# Fitting a minibinder to a Streptomyces MarR family regulator

A protein surface that mixes hydrocarbon with charge poses a double problem. A partner must cover the nonpolar side chains while making up for the water it strips from nearby polar groups. The site on this target, a MarR family transcriptional regulator from Streptomyces, was such a surface, largely helical, with leucines and aromatic rings set among aspartates, arginines and glutamines.

Target sequence: MTTTPLKPLGYYLKALDALISEDFARTLSAHELTRRDWQVLHSLALQGPLARPVLSGLLEPFWEPGARILDEVAGALIARGRLTADGDTLALTEAGRRTHAEVATLVDAGRARLMRGLTDDDYLRTVTVLDRMTANLTPGR

Starting minibinder, 65 residues: SVAELIRYFLFFGNKAYGPSPEVLFKLLLEYAKGDPKLRELIIKVYENYKRDGNISFLKEYLEEN

Predicted complex (target, then binder):
Amino acid sequence: MTTTPLKPLGYYLKALDALISEDFARTLSAHELTRRDWQVLHSLALQGPLARPVLSGLLEPFWEPGARILDEVAGALIARGRLTADGDTLALTEAGRRTHAEVATLVDAGRARLMRGLTDDDYLRTVTVLDRMTANLTPGR
Amino acid sequence: SVAELIRYFLFFGNKAYGPSPEVLFKLLLEYAKGDPKLRELIIKVYENYKRDGNISFLKEYLEEN
């Protein structure tokens, strides 16, 4: 087995982002979920039932603006028995809560695999350094 | 703001391999340094999250706006 010298920062940023994204997508696809599906399920699991405008406002920073994406995502999840609508309020069904719990467990396991041999302090130090670097290259900071 | 705090929780939970709850709490406190009111809210959020596994009590703050 051979190893190479450490690579530049940009290599690891690009490679790790791709690896994490691919692994997360595989986890979600095992339950026939997209990332947007998960974002809705997780928001409702974390907050409980929410009115559509409230949920849309919470998710807007993660989604493309100006689209009626929530209605499409929620509609599909309702059709699959994961959400229920009572007027303007969306909530997880029992099946939705179970799906969320199962995926959350897999996501936690994935995090544990990523962090094998590492500590929470390692994570904090890493993101702190990346934040400083981002600030240094951001105009006005 | 309360909405920003909720989105911060969602942001890390909605990204693959986000931080542990302890790391998330530390990150939020660093974000809120210099803002005593926000720091107090973050502490309450974490205490409730550890106890209940959710942040549903913040929902009332969102619906008031």

All structures and binding effects described here were predicted by computation, and none was measured. Each round applied one or more swaps to the best binder so far, called the reference.

Round 1. The swap K15H, in the loop after the binder's first helix, gave a better predicted binder. The lysine had made no lasting contact with the target, and the histidine only grazed target R35. Removing a positive charge near an arginine may have helped, although so light a contact was thin evidence. H15 entered the reference.

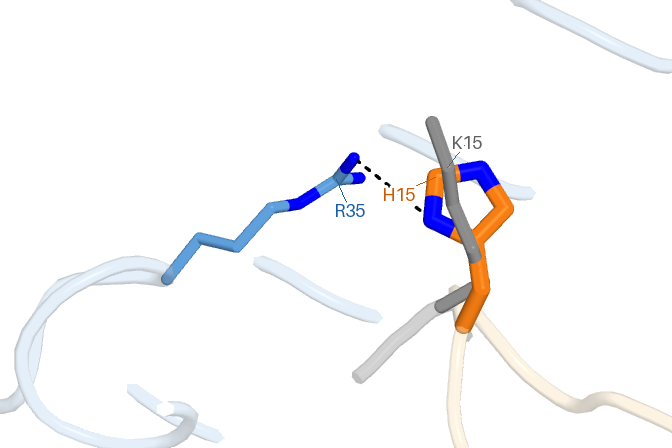
The K15H swap beside target R35, with the old side chain in gray, the new one in orange and the target in blue. These views use one predicted model apiece and draw its polar contacts as dashes; the text follows the consensus of the predictions, so the two can differ.

Round 2. Y17M, in the same loop, was predicted to impair binding. The tyrosine had lain against target I20, D23, F24, V107, G110 and R111 and formed a hydrogen bond to D23. Methionine reached target L114 and bonded to Y123 through its backbone, but gave up F24, V107, R111 and the D23 bond. A flexible thioether was apparently no substitute for a ring bearing a hydroxyl, and Y17 stayed.

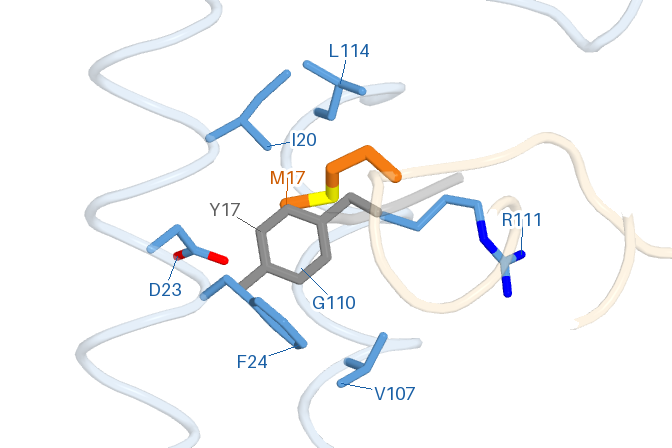
Y17M among target I20, D23, F24, V107, G110, R111 and L114.

Round 3. Combining Y17W with L58A, in binder helix 4, produced a poorer predicted binder. Tryptophan kept most of the tyrosine's packing, but lost target V107 and bonded to the backbone of G110 in place of D23. Alanine gave up the light touch that binder L58 had made on target Q47. The larger ring may have put its hydrogen-bond donor in a less useful place, though either swap could have been responsible. Neither was kept.

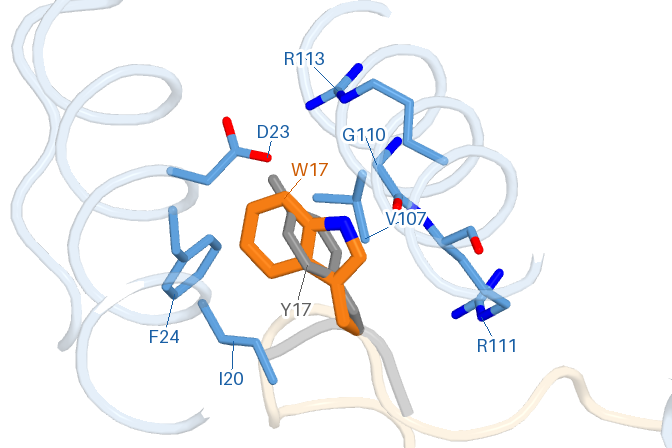
Y17W with target I20, D23, F24, V107, G110, R111 and R113.

Round 4. F11K, N14L, A16P and Y17H, spanning the end of helix 1 and the loop, were together predicted to impair binding. Binder K11 still met target F62, L14 exchanged target H42 for Q39 and F62, and P16 added target I20 to its contact with F24. Histidine preserved a bond to target D23 but no longer covered F24, V107 or R111. Losing two large aromatic side chains plausibly outweighed the new contacts, and the reference stood.

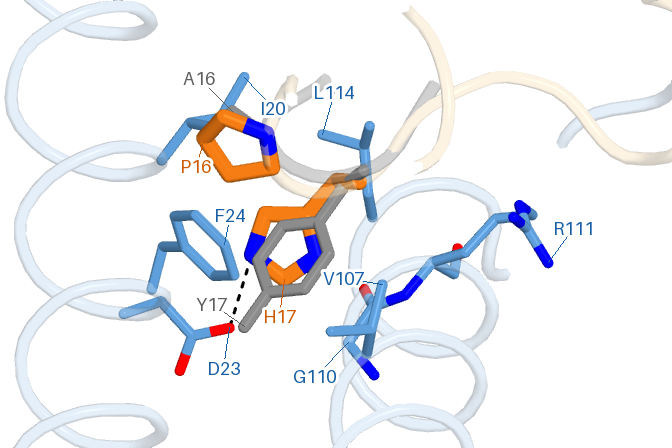
Y17H and A16P near target I20, D23, F24, V107, G110 and R111.

Round 5. With K26R, in helix 2, the design was a poorer predicted binder. The lysine had only brushed target L124, whereas arginine formed a salt bridge with target D121. These contacts did not explain the result, although in general an exposed ion pair may fail to repay the cost of shedding water. K26 was retained.

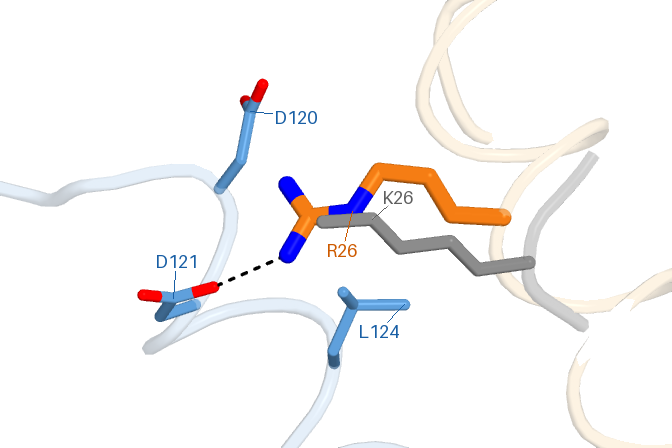
K26R beside target D120, D121 and L124.

Round 6. S20N in the loop and L58Y in helix 4 left predicted binding about the same. Asparagine traded the serine's hydrogen bond to target D120 for glancing contacts with R111 and D120, and the new tyrosine found no steady partner. Gains along helix 1, including a bond from the backbone of binder N14 to target Q39, may have offset the loss. The reference was unchanged.

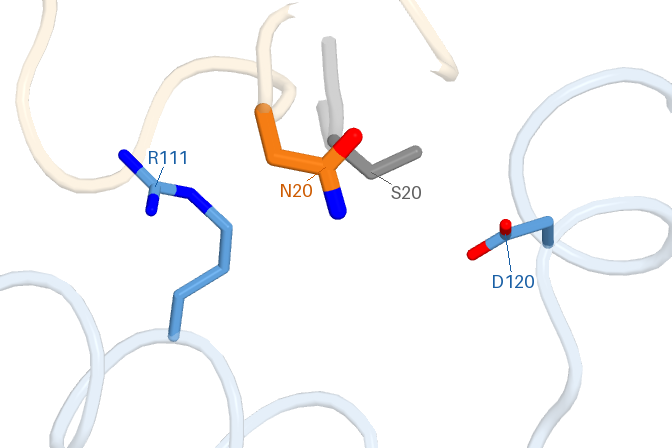
S20N next to target R111 and D120.

Round 7. L10M in helix 1 and A16P in the loop were predicted to improve binding. Methionine kept the leucine's contacts with target L46 and L58 and extended to S43 and Q47. Proline stayed on target F24 and added R35. Binder N14 also gained bonds to target Q39 and S43, while binder S20 lost its bond to target D120. A longer reach and a stiffer loop were both plausible benefits, but their shares could not be separated. Both swaps were carried forward.

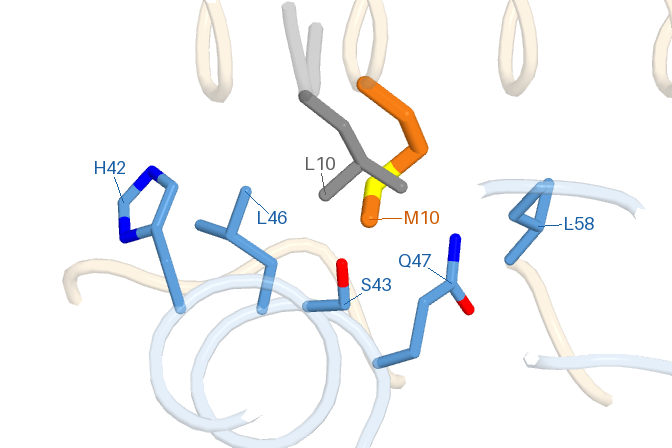
L10M against target H42, S43, L46, Q47 and L58.

Round 8. N14L with Y17H made a far poorer predicted binder. In the reference, binder Y17 now formed hydrogen bonds to target T27 and R113 as well as to the side chain and backbone of D23. Histidine bonded to target D23 and the G110 backbone, but lost the rest of that network and the packing on F24, V107 and R111. Leucine gave up the asparagine's bonds to target Q39 and S43, and binder M10 came away from target L46 and Q47. The combined losses probably accounted for the outcome, and the pair was dropped.

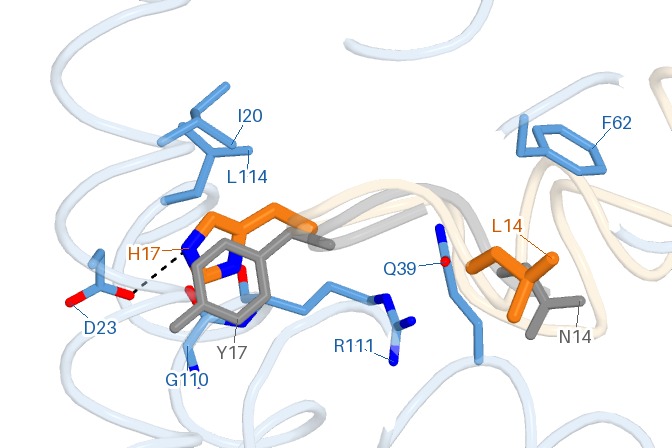
Y17H and N14L with target I20, D23, Q39, F62, G110, R111 and L114.

Round 9. I6L, G13S, L24Q and R39I, spread over the first three helices, yielded a better predicted binder. Binder position 6 lost a faint contact with target Q47, and S13 made the same backbone bond to target H42 as the glycine had. Binder positions 24 and 39 had no steady target contact before or after. Elsewhere, binder E63 gained target V54 and binder I55 lost its packing on target L46. The contacts offered no clear explanation, but all four swaps joined the reference.

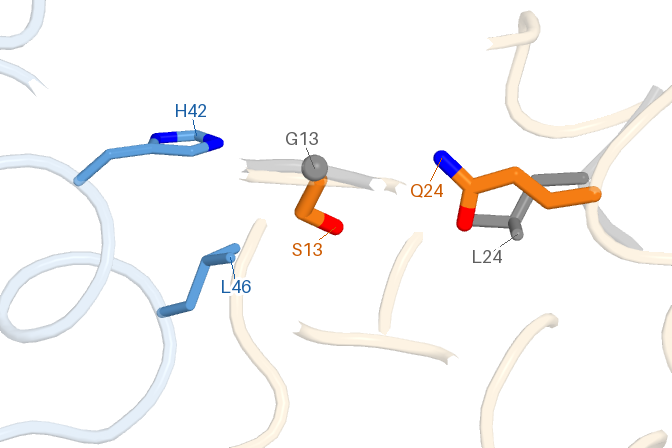
G13S and L24Q, shown with target H42 and L46.

Round 10. F9I, Y17E, S20T and V23R were predicted to impair binding severely. No reliable bound arrangement emerged, so the new contacts were unknown. Previously, binder F9 had rested on target L46, binder S20 had grazed target R111 and D120, and binder V23 had lain against target D120, Y123 and L124. Glutamate in the tyrosine's place would have faced the like charge of target D23, and arginine would have brought charge to a partly nonpolar patch. Either might have disrupted the interface, and the set was discarded.

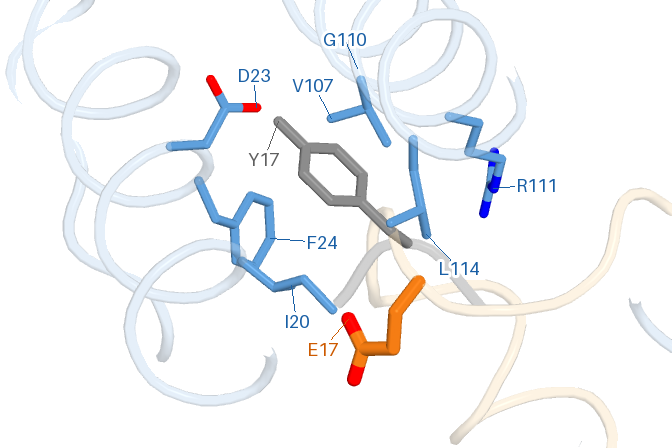
Y17E with target I20, D23, F24, V107, G110, R111 and L114.

Round 11. N14L, E22S and N54T together gave a better predicted binder. Leucine lost the bond to target S43 but kept the backbone bond to Q39 and packed against Q39, H42 and F62. In helix 2, serine replaced a negative charge near target D120 with a hydrogen bond to it. Threonine, in the loop before helix 4, touched target L46 more lightly than asparagine had, while binder I55 regained its packing there. Relief of repulsion was an attractive explanation, though it was not tested alone. All three swaps were adopted, including N14L, which had twice appeared in poorer designs alongside Y17H.

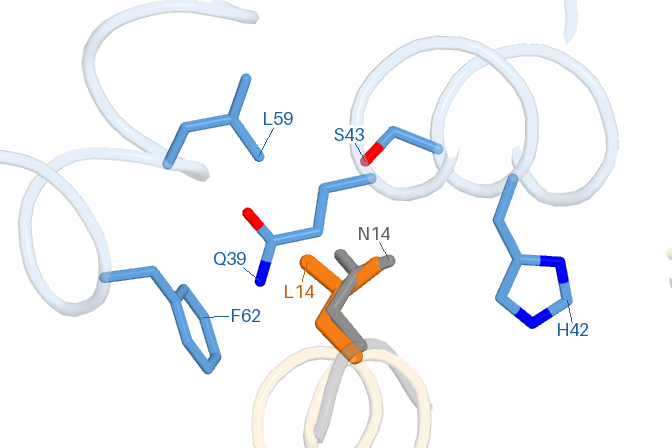
N14L among target Q39, H42, S43, L59 and F62.

Round 12. The adjacent loop swaps P16F and Y17V resulted in a much poorer predicted binder. Phenylalanine kept target F24 and exchanged R35 for I20. Valine reached only target I20 and made none of the tyrosine's hydrogen bonds. Farther away, binder S56 and K59 lost their bonds to target L46 and Q47, suggesting that a mismatch in the loop could unsettle distant contacts. The reference kept P16 and Y17.

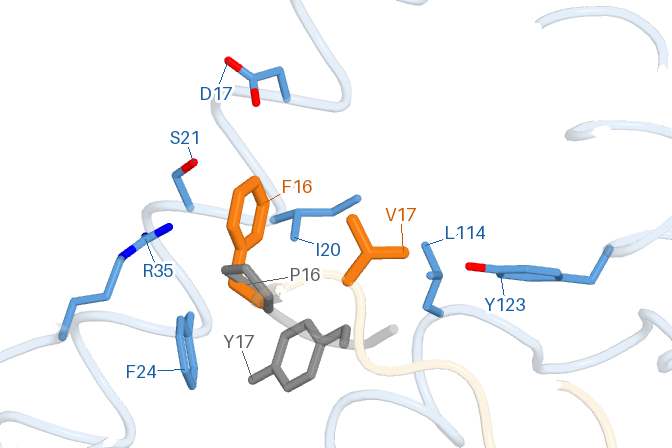
Y17V and P16F near target D17, I20, S21, F24 and R35.

Round 13. S13L in helix 1 and P19V in the loop were predicted to impair binding greatly. Leucine packed against target L46, which serine had only skimmed, and valine met target Y123 as proline had. However, binder F9 lost target L46, binder L14 lost its bond to target Q39, and binder K26 left target L124. The leucine may have crowded its neighbours, or the loop may have loosened without proline. Neither swap was retained.

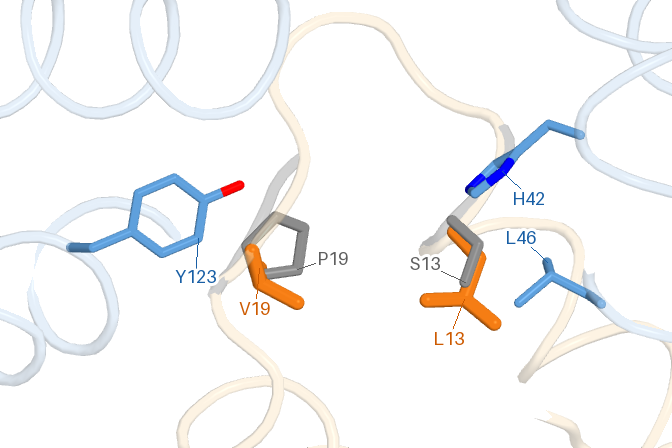
P19V and S13L with target H42, L46 and Y123.

Round 14. Y17H on its own made a poorer predicted binder. Histidine kept a bond to target D23 and packed on I20 and G110, but lost T27, R113, F24, V107 and R111. This round isolated a swap previously seen only in combinations. It suggested that a bond to target D23 was not enough without the tyrosine's reach and packing surface, and Y17 remained.

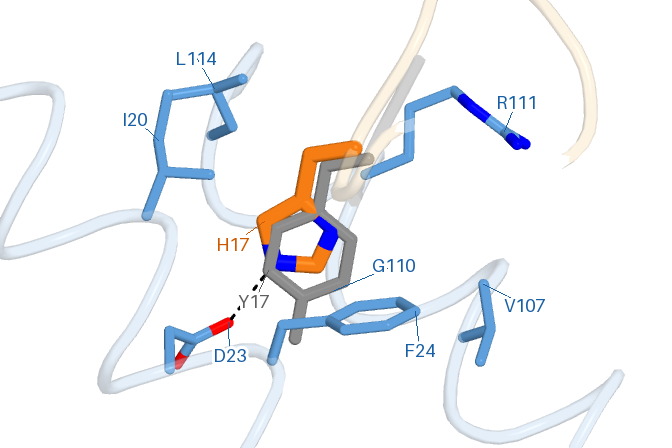
Y17H amid target I20, D23, F24, V107, G110, R111 and L114.

Round 15. Pairing Y17H with V23I, in helix 2, was predicted to impair binding. Isoleucine met the same target residues as valine, namely D120, Y123 and L124. Histidine bonded to target D23 and this time touched F24, but still lacked the wider network. The extra carbon at binder position 23 evidently did not compensate, and the reference held.

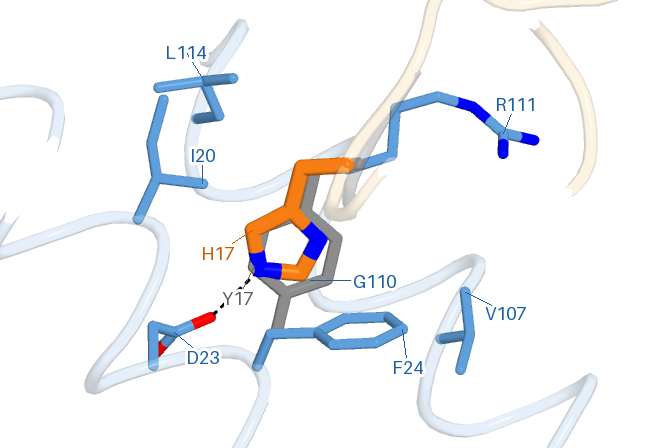
Y17H facing target I20, D23, F24, V107, G110 and R111.

Round 16. L6Y in helix 1 and S56L in helix 4 produced a better predicted binder. Where binder L6 had hardly reached target Q47, tyrosine formed a hydrogen bond to it and packed against both it and target L58. Binder L56 stayed against target Q47, though without the serine's backbone bond to target L46, and binder M10 lost its own contact with that glutamine. Enclosing the glutamine while supplying a polar partner may have outweighed those losses. Both swaps passed into the reference.

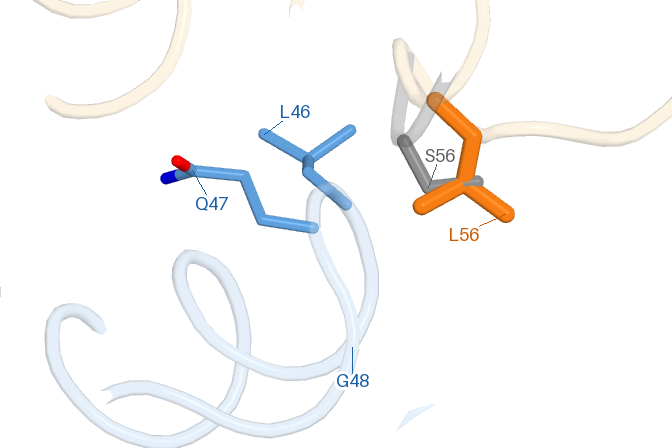
S56L beside target L46, Q47 and G48.

Round 17. With Y17H and S20P, the design became a far poorer predicted binder. Histidine left the tyrosine's site, bonding to target D17 and lying against D17, I20 and S21. Proline, like the serine before it, made only light contacts, and the backbone of binder H15 now bonded to target R111. The loop appeared to have shifted, perhaps because proline constrained it just as its anchor was removed. The swaps were set aside.

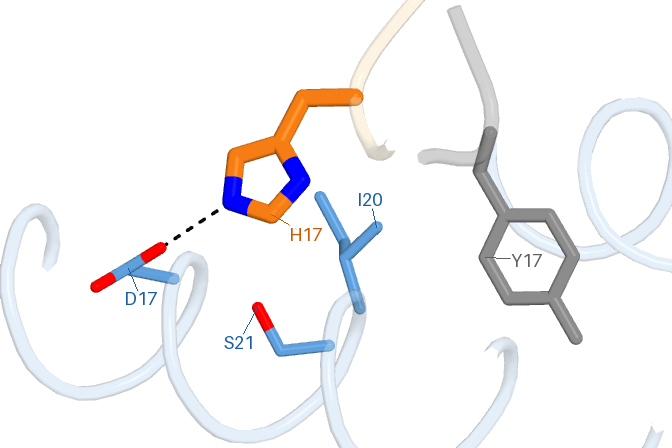
Y17H with target D17, I20 and S21, the old binder superimposed on the new pose.

Round 18. Y17N and V23I were predicted to impair binding. Asparagine bonded to target D17 and touched I20, abandoning the network around D23. Isoleucine kept target D120 and Y123 but lost L124. The small amide was probably unable to span the tyrosine's site, and neither swap was kept.

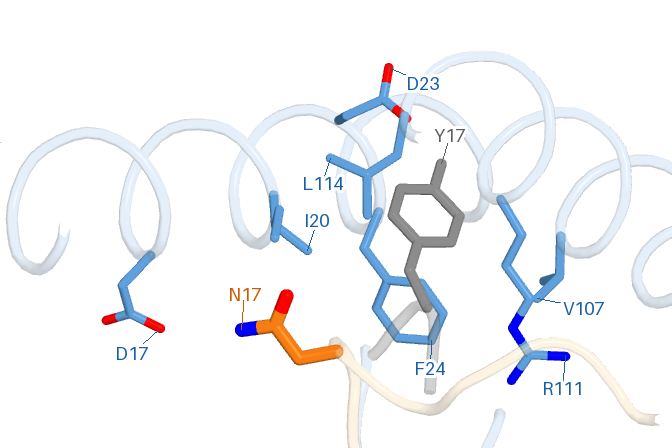
Y17N among target D17, I20, D23, F24, V107, R111 and L114.

The best design was the reference established in round 16, a far better predicted binder than the start, with a confidently modelled interface. It carried I6Y, L10M, G13S, N14L, K15H, A16P, E22S, L24Q, R39I, N54T and S56L.

Final sequence: SVAELYRYFMFFSLHPYGPSPSVQFKLLLEYAKGDPKLIELIIKVYENYKRDGTILFLKEYLEEN

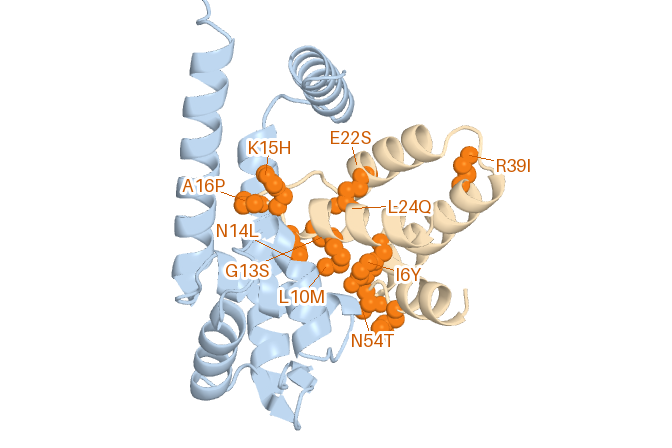
The whole final complex, with the target in pale blue, the binder in pale orange and side chains that differ from the start as orange spheres.

Above all, the predictions favored tyrosine at binder position 17, where it packed among target I20, F24, V107, G110 and R111 and formed hydrogen bonds to D23, T27 and R113. Every design that replaced it was a poorer predicted binder, although only methionine and histidine were tested alone. Around it, the favored loop placed binder P16 on target F24 and R35, the backbone of binder G18 on target R111, and binder P19 on target Y123.

Along helix 1, the predictions favored sizeable nonpolar side chains, with binder F9 and M10 over target L46 and binder F11 and L14 over target F62. Binder Y6, I55, L56 and K59 surrounded target Q47 with a mixture of packing and hydrogen bonds. In helix 2, the preferred pattern was a small neutral donor at position 22 and lysine at 26, both facing target D120, with nonpolar V23 and L27 covering target L124. Most of these residues arrived in groups or were present from the start, so their individual worth was less certain.

The changes to avoid, as predicted, were any tested replacement of binder Y17, arginine at binder position 26, and a bulky residue at 13 combined with loss of the proline at 19. More tentatively, the predictions argued against placing an acidic side chain beside target D23 or D120.